The target was a three-helix bundle dimerization domain-containing protein from Actinomycetospora.

Target sequence: MGGFSQQSANALHDVAERLVSRYGAHDDGRAAQIRRTVDAEAERFQDASVHAFVPILVERAVRGRLETGPRPDEVA

Starting antibody Fv, numbered sequentially along each chain (HC heavy, LC light; unprefixed residues are the target's): VH: QVQLVESGPEMRKPGESLKISCKTSGYNFKHNSIAWVRQLPGKGLQWMGIISPLLGLTRYHPSVQGHVTMSTDSSLTTAYLQWSSLKASDTGIYYCARDSDYGDEDIVFDSWGQGTLVTVSS VL: DIQLTQSPDSLAVSLGERATINCKSSQSLLYSYSKKNLLAWYQHKSGQPPKLLFFWASTRASGVSDRFSGSGSGTDFTLTIDNLQAEDVALYYCQHSYEGSINFGQGTKLEIK

Folding the sequences together gives this model.
């Protein structure tokens, strides 16, 4: 969440916790991975050019990874 | 195939309420945000807002913030746009549009409804 | 807020010729992380919903004829329609989603000369 305003960081935290609630399966390890994935995806959007849509964009990206795995352009 | 089918034309008087719908099919409703885009008489396309069905995240264009409400019903795979009090200046065509699977850092609309004509006059 | 200005506002082009539509943004649309230009093009025919033509400035959407091409980078973008056909009569819009808003250009009307 570095580089974001307090409002944006709070919104991303809420996204992370909502995704944990839906995909975390009451498993601390899974929850921690979801939170790390939110943080990793959020780094793609730290440029101010997209800030207002960051919660929606991060939700879209993380949900995709949790249901279908890493996107092809992210695999080495 | 992805389809977005909007509710039919509406005629209303100023001050009346209205809720129009966008029924989706051919994809998992919770996977994509839905936007509303309008075309007022003699004008181009204007984005009104976007809603994520999964988490209920919303963003409204400032010009319609507080004037319209977006919502979804995942059990019906349907998005809604609602006015509590219509104005004559709301007359126009209202499109729902699906945020694409393509996007990385952008929002791009790959599927659109056929449009709902809303006419508001005395 | 990033403004998109299209030019011309309207144009008429003879069948079989090339139409060129420009879109200029008030700020760069090149996203530093992905190196993609975050600009889309739409075709809007009378009585039909808009249709996505290109995203990332030059990537063709599914079902779009290879007579259409998108190009440009940064602040200057071009939609080109080669071998113009009657069915290409439409309004054309560019669009971005930068800085908290989704903005369309004002539209360019394309007609047959």
């Amino acid at each position: 969440m570095g580089g974001f305003s307090q409002q944006s960081a709070n919104a991303l935290h809420d996204v992370a916790e909502r995704l944990v609630s839906r995909y975390g399966a009451h498993d601390d390890g899974r929850a921690a991975q979801i939170r790390r994935t939110v943080d990793a995806e959020a780094e793609r959007f730290q440029d101010a050019s997209v800030h207002a849509f960051v919660p929606i964009l991060v939700e879209r990206a993380v949900r995709g990874r949790l249901e279908t795995g890493p996107r092809p352009d992210e695999v080495a | 195939q992805v389809q977005l089918v909007e509710s039919g034309p509406e005629m209303r008087k100023p001050g009346e309420s209205l809720k129009i719908s966008c029924k989706t099919s051919g994809y998992n409703f919770k996977h994509n945000s839905i936007a509303w885009v309008r075309q007022l008489p003699g004008k181009g396309l204007q984005w009104m807002g976007i809603i994520s069905p999964l988490l209920g995240l919303t963003r409204y264009h400032p010009s319609v913030q507080g004037h319209v409400t977006m919502s979804t019903d995942s059990s019906l795979t349907t998005a809604y746009l609602q006015w509590s009090s219509l104005k004559a200046s709301d007359t126009g065509i209202y499109y729902c549009a699906r945020d694409s699977d393509y996007g990385d850092e952008d929002i791009v609309f790959d599927s659109w409804g056929q449009g709902t004509l809303v006419t508001v006059s005395s | 807020d990033i403004q998109l200005t299209q030019s011309p506002d309207s144009l008429a082009v003879s069948l079989g010729e090339r139409a060129t539509i420009n879109c200029k943004s008030s700020q760069s649309l090149l996203y530093s992380y992905s190196k993609k230009n975050l600009l889309a093009w739409y075709q809007h025919k009378s009585g039909q919903p808009p249709k996505l033509l290109f995203f990332w400035a030059s990537t063709r959407a599914s079902g779009v004829s290879d007579r259409f091409s998108g190009s440009g980078s940064g602040t200057d973008f071009t939609l080109t329609i080669d071998n113009l056909q009657a069915e290409d009569v439409a309004l054309y819009y560019c669009q971005h989603s930068y800085e908290g808003s989704i903005n369309f250009g004002q539209g360019t009307k394309l007609e047959i000369k």

All structures and binding changes here were predicted computationally, not measured.

## Variant 1: HC D99E

HC D99 formed a salt bridge with target R60. The predicted binding outcome for HC D99E, compared with the starting design, was a loss. The complex could not be modelled reliably, but the longer side chain may have misplaced the charge. The starting design remained the running best.

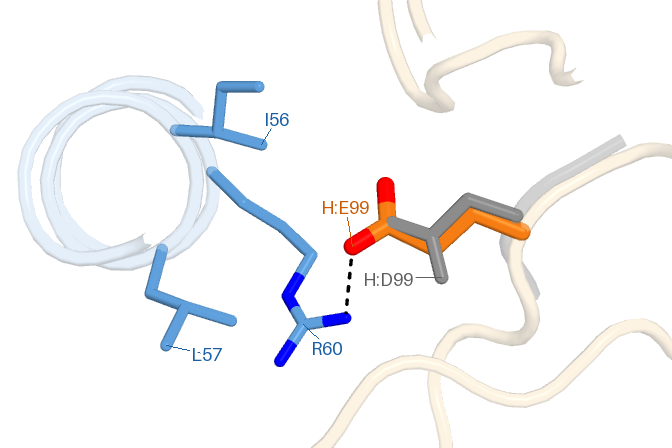
HC D99E beside target I56, L57 and R60, with the old side chain gray, the new one orange and target residues blue. The close-ups each come from a single predicted structure, whose polar contacts are dashed; the text goes by what most predictions agree on, which may be fewer bonds.

## Variant 2: HC L54D, HC D106L, LC S101T

HC L54 lay against target R22, E59 and R63, HC D106 made a backbone hydrogen bond to R60, and LC S101 grazed F53. Predicted affinity following these substitutions turned out about unchanged, and none was kept.

HC D54 gained salt bridges with R22 and R63 and a hydrogen bond to Y23, but sat near the like-charged E59. HC L106 lost the R60 bond, while LC T101 stayed marginal. Gains and costs may have cancelled.

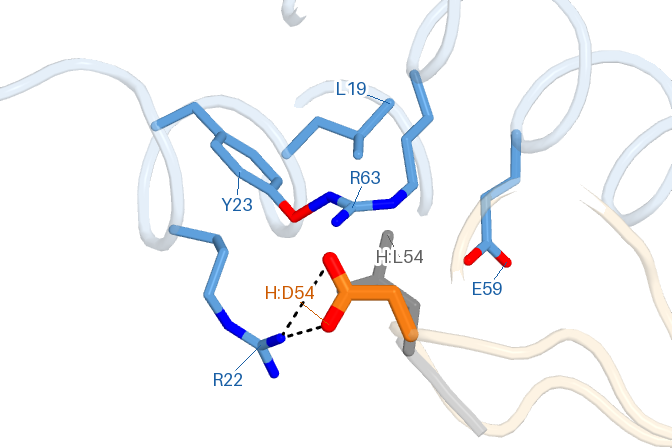
HC L54D with target L19, R22, Y23, E59 and R63.

## Variant 3: HC S33P, HC S52T, HC L55V

Substitutions were made at HC S33, which brushed target I56; HC S52, which hydrogen-bonded to E59; and HC L55, which nestled among V15, R18, L19, R22 and E59. The computed outcome for binding was a decline, and they were dropped. With no dependable structure, the cause remained unclear.

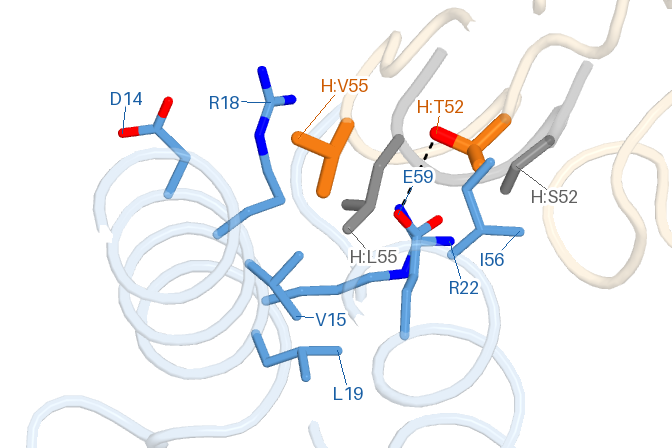
HC L55V and HC S52T with target D14, V15, R18, L19, R22, I56 and E59.

## Variant 4: HC L57R

HC L57 rested on target P55, I56 and E59. The HC L57R variant was predicted to bind worse, so leucine stayed. Its placement was uncertain, but a long, charged side chain probably suited the nonpolar P55 and I56 poorly, despite the nearby glutamate.

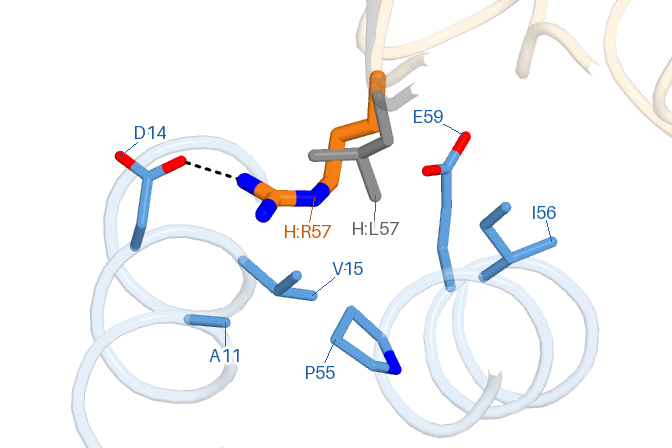
HC L57R with target A11, D14, V15, P55, I56 and E59.

## Variant 5: LC G100L

LC G100 only skimmed target A52 and F53. Against the running best, the modelled binding outcome for LC G100L was a gain, and it was carried forward.

The leucine itself touched V50, A52 and F53 only lightly. However, neighboring LC E99 gained a backbone-to-backbone hydrogen bond with A52, while LC Y98 lost its V50 packing. Replacing a flexible glycine may have settled the loop into a better shape.

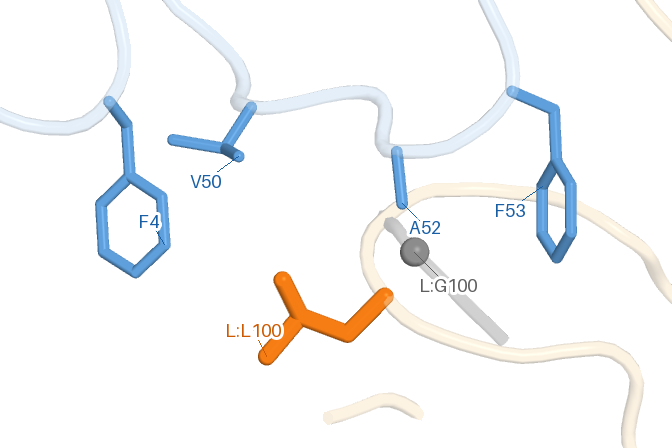
LC G100L with target F4, V50, A52 and F53.

## Variant 6: HC L55F, HC R59I, LC Y98W, LC E99G

HC L55 occupied the patch around target L19, and HC R59 lay over A52 and F53. LC Y98 hydrogen-bonded to S49, and LC E99 to the A52 backbone. Computed affinity following these substitutions turned out higher, and all four entered the running best.

HC F55 covered R18, L19 and R22, HC I59 met F53 and I56, and LC W98 reached F45, A48 and H51. LC G99 kept the A52 bond, which required no side chain. Better nonpolar packing was a likely reason, though this variant isolated no single substitution.

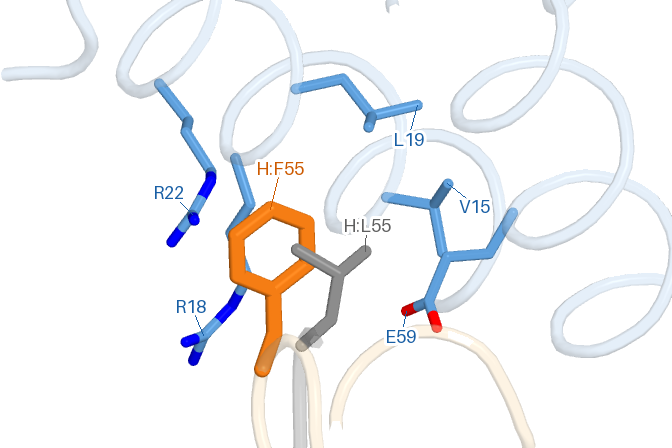
HC L55F with target V15, R18, L19, R22 and E59.

## Variant 7: HC I59R, LC G99Y, LC S101L

The binder was changed at HC I59, which contacted target F53 and I56; LC G99, which bonded to the A52 backbone; and LC S101, at the fringe of F53. The predicted result was a steep decline in binding, and the set was discarded. No trustworthy pose emerged; losing the isoleucine's packing or crowding the LC loop could have contributed.

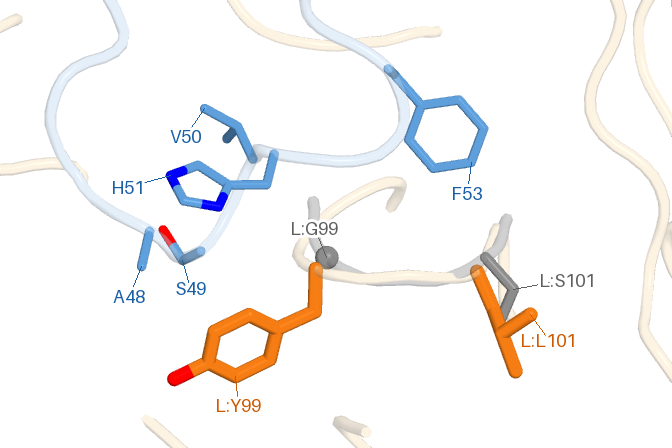
LC G99Y and LC S101L with target A48, S49, V50, H51 and F53.

## Variant 8: HC E105D

HC E105 formed a salt bridge with target R44. The HC E105D variant was expected to bind about as well as the running best, which stayed in place.

The shorter aspartate kept that bridge, perhaps explaining the tolerance. Meanwhile, HC D104 traded its own R44 salt bridge for a backbone hydrogen bond, and HC F55 lost its backbone bond to R18.

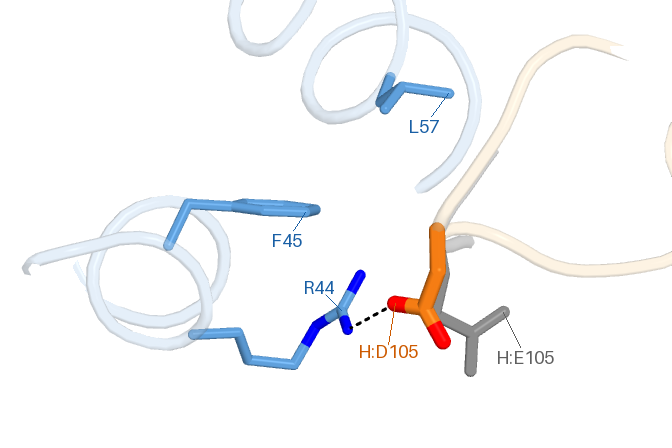
HC E105D with target R44, F45 and L57.

## Variant 9: HC F55L, HC I59R, LC S97G

HC F55 covered target R18, L19 and R22, HC I59 met F53 and I56, and LC S97 grazed F53. The predicted binding outcome for these substitutions, relative to the running best, was a large loss, and none was retained.

HC L55 and HC R59 resumed their original contacts, and LC G97 stayed peripheral. HC I50 lost I56 and LC W98 lost F45, suggesting that undoing part of the earlier gain had loosened packing elsewhere too.

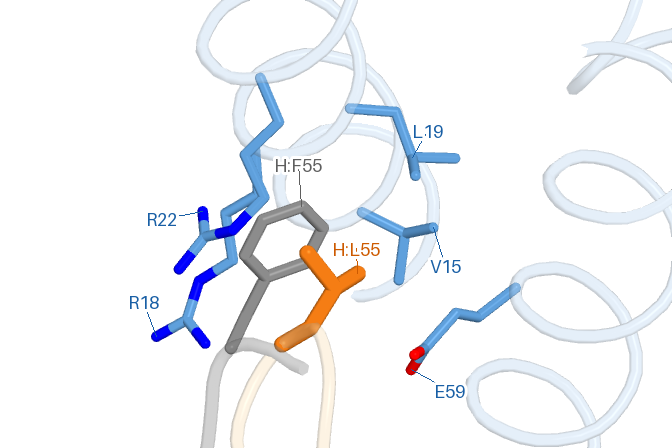
HC F55L with target V15, R18, L19, R22 and E59.

## Variant 10: HC L54I, HC F55Y, HC D104P, LC Y31F

HC L54 and HC F55 both leaned on target R22 and its surroundings. HC D104 bridged to R44, touched A61 and lay near E41, while LC Y31 hydrogen-bonded to the R44 backbone. Modelled affinity after these substitutions came out far lower, and the running best stood. The pose was too uncertain to single out a cause.

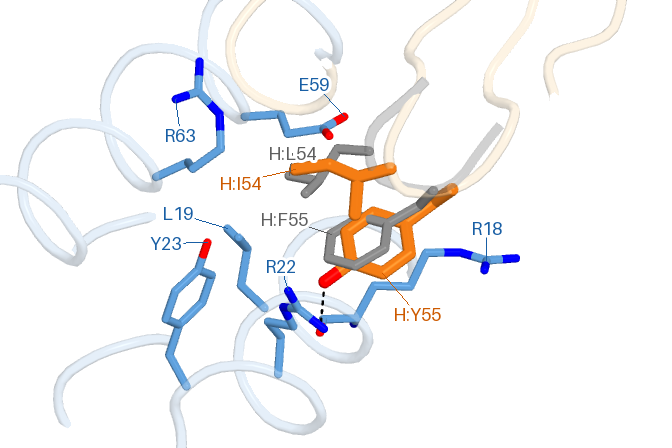
HC F55Y and HC L54I with target R18, L19, R22, Y23, E59 and R63.

## Variant 11: HC G103P, HC E105D, LC Y31F

Changes were made at HC G103, whose backbone bonded to target R60; HC E105, which bridged to R44; and LC Y31, which bonded to the R44 backbone. The outcome for predicted binding was an improvement, and this became the running best.

HC P103 kept the R60 bond, HC D105 gave up its salt bridge, and LC F31 settled against R44 and F45. HC I107 also reached L57. Proline may have stiffened the loop while phenylalanine improved packing. HC E105D alone had been neutral, but the contributions here could not be separated.

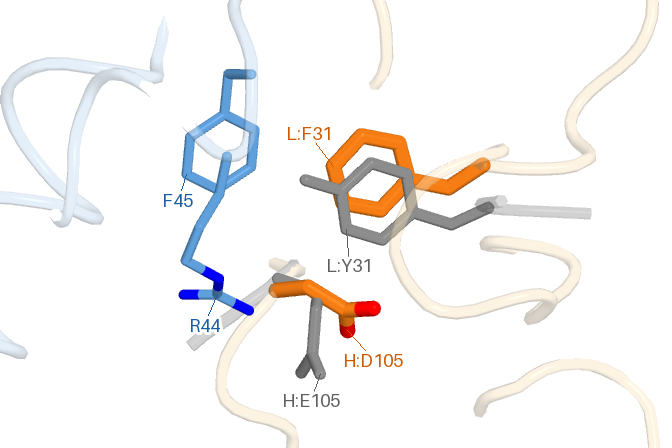
HC E105D and LC Y31F with target R44 and F45.

## Variant 12: HC I50Y, HC L57V, LC L100V

HC I50 pressed against target F53, HC L57 against P55 and I56, and LC L100 against V50. The variant was predicted to bind far worse and was set aside.

HC Y50 shifted to I56, HC V57 only brushed R18, and LC V100 made just glancing contacts. The valines were probably too short to replace leucine, and tyrosine may have been too bulky beside F53.

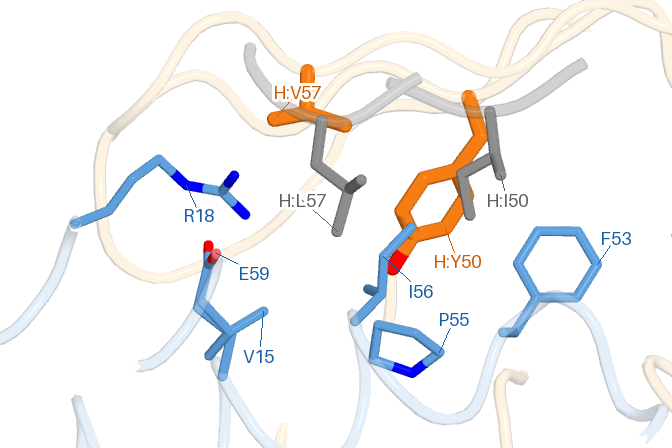
HC L57V and HC I50Y with target V15, R18, F53, P55, I56 and E59.

## Variant 13: HC D105Q, HC I107M, LC F31G, LC W98F

HC D105 sat loosely near target R44, and HC I107 contacted F53, I56 and L57. LC F31 covered R44 and F45, and LC W98 covered F45, A48 and H51. The computed binding outcome against the running best was a large loss, so the set was dropped.

HC M107 preserved the isoleucine's contacts, and HC Q105 reached F45 and the R44 backbone. LC G31, however, scarcely reached D47, and LC F98 moved to S49 and V50. Losing the aromatic cover over F45 seemed the likeliest cost.

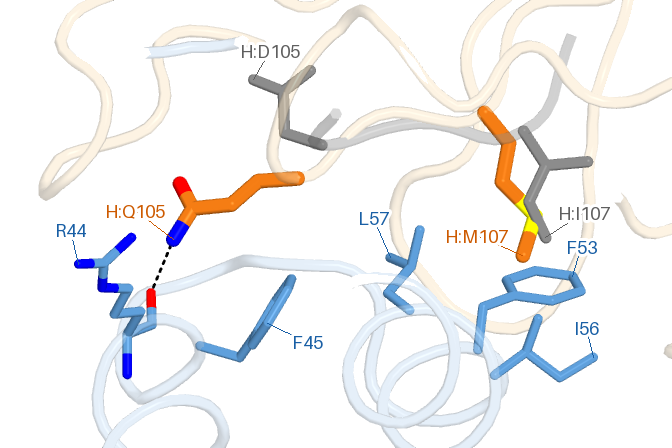
HC I107M and HC D105Q with target R44, F45, F53, I56 and L57.

## Variant 14: HC I50G, HC S52T, HC D106V, HC I107M

HC I50 and HC I107 both contacted target F53, HC S52 hydrogen-bonded to E59, and the HC D106 backbone bonded to R60. Expected affinity following these substitutions turned out much lower, and none was kept. No reliable structure was available, though glycine may have left a cavity beside F53.

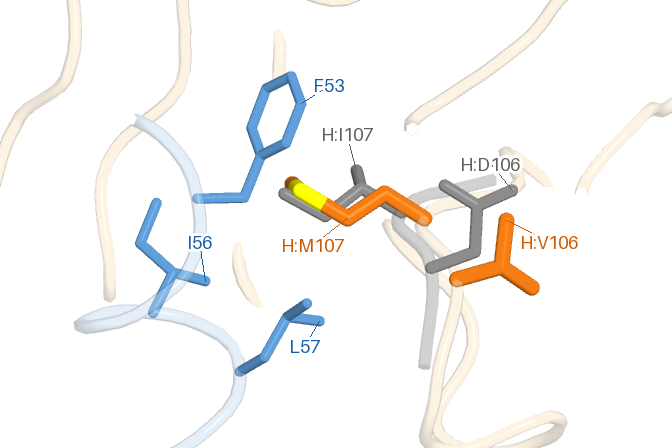
HC I107M and HC D106V with target F53, I56 and L57.

## Variant 15: HC D99N, LC Y33G, LC G99P, LC L100Y

The binder was altered where HC D99 bridged to target R60, LC Y33 leaned on R44, LC G99 bonded to A52 and LC L100 touched V50. The modelled outcome for binding was a decline, leaving the running best unchanged.

HC N99 lost the salt bridge, LC G33 and LC Y100 made only faint contacts, and HC I107 lost L57. LC P99 kept the A52 bond. Both the missing charge and the thinner packing plausibly mattered.

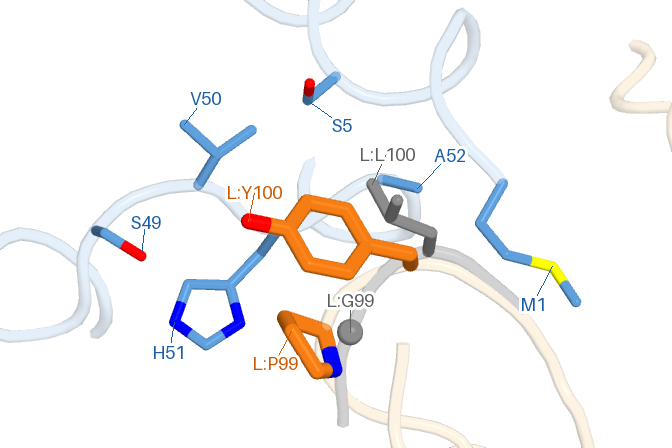
LC L100Y and LC G99P with target M1, S5, S49, V50, H51 and A52.

## Variant 16: HC F55L

HC F55 lay across target R18, L19 and R22. The HC F55L variant was predicted to bind far worse, so phenylalanine stayed.

Leucine instead met V15, P55, I56 and E59 in a shifted pose. HC S52 lost its E59 bond, HC L54 its R63 packing and HC D104 its R44 salt bridge. This lone substitution suggested that the ring helped hold the wider interface in register.

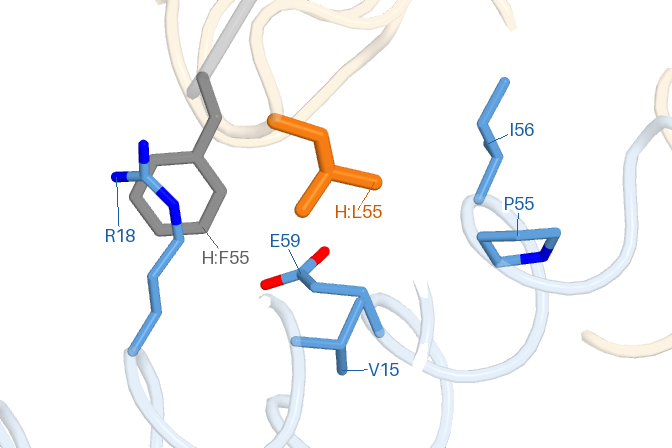
HC F55L, with the old binder laid onto the new pose, beside target V15, R18, P55, I56 and E59.

## Variant 17: LC I102W

LC I102 rested against target F53. Compared with the running best, the predicted binding outcome for LC I102W was a loss, and it was not adopted.

Tryptophan found no stable target contact. LC S97 moved against F53, while LC L100 lost its V50 packing. The large ring probably did not fit and disturbed the loop.

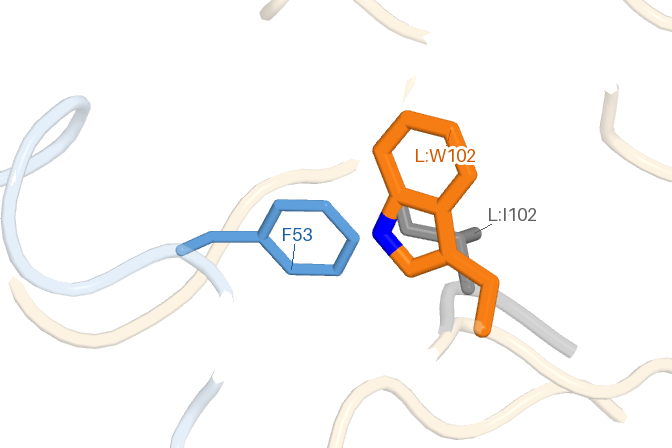
LC I102W with target F53.

## The overall best and what the predictions favored

Variant 11 was the overall best, with a confidently modelled interface and far better predicted binding than the start. It carried HC L55F, HC R59I, HC G103P, HC E105D, LC Y31F, LC Y98W, LC E99G and LC G100L.

Final sequence: VH: QVQLVESGPEMRKPGESLKISCKTSGYNFKHNSIAWVRQLPGKGLQWMGIISPLFGLTIYHPSVQGHVTMSTDSSLTTAYLQWSSLKASDTGIYYCARDSDYPDDDIVFDSWGQGTLVTVSS VL: DIQLTQSPDSLAVSLGERATINCKSSQSLLFSYSKKNLLAWYQHKSGQPPKLLFFWASTRASGVSDRFSGSGSGTDFTLTIDNLQAEDVALYYCQHSWGLSINFGQGTKLEIK

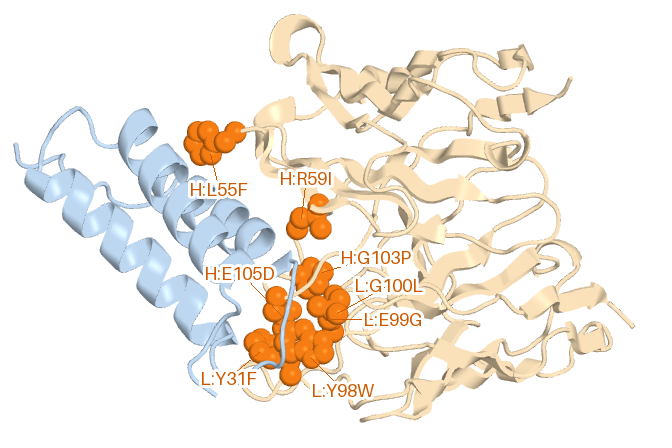
The whole final complex, with the target pale blue, the binder pale orange and side chains that differ from the start as orange spheres.

The predictions favored a closely fitted nonpolar surface around target F53 and I56, built from HC W47, HC I50, HC L57, HC I59, HC I107 and LC I102. Aromatic side chains flanked it: HC F55 over R18, L19 and R22, and LC F31, LC Y33 and LC W98 around R44 and F45. Single substitutions supported HC F55, HC L57, HC D99, LC L100 and LC I102; the other preferences rested on contacts or grouped changes.

The favored polar contacts paired aspartates at HC 99 and HC 104 with target R60 and R44, respectively. Hydrogen bonds linked HC S52 to E59, HC H31 to R63 and E67, the backbone around HC P103 to R60, and LC G99 to the A52 backbone.

The predictions argued against returning HC F55 to leucine, placing arginine at HC 57, lengthening HC D99 or putting tryptophan at LC 102. Sets that trimmed the aromatics around target F45 or restored HC R59 also fared poorly, and a set that added salt bridges at HC 54, near the acidic E59, brought no net predicted gain.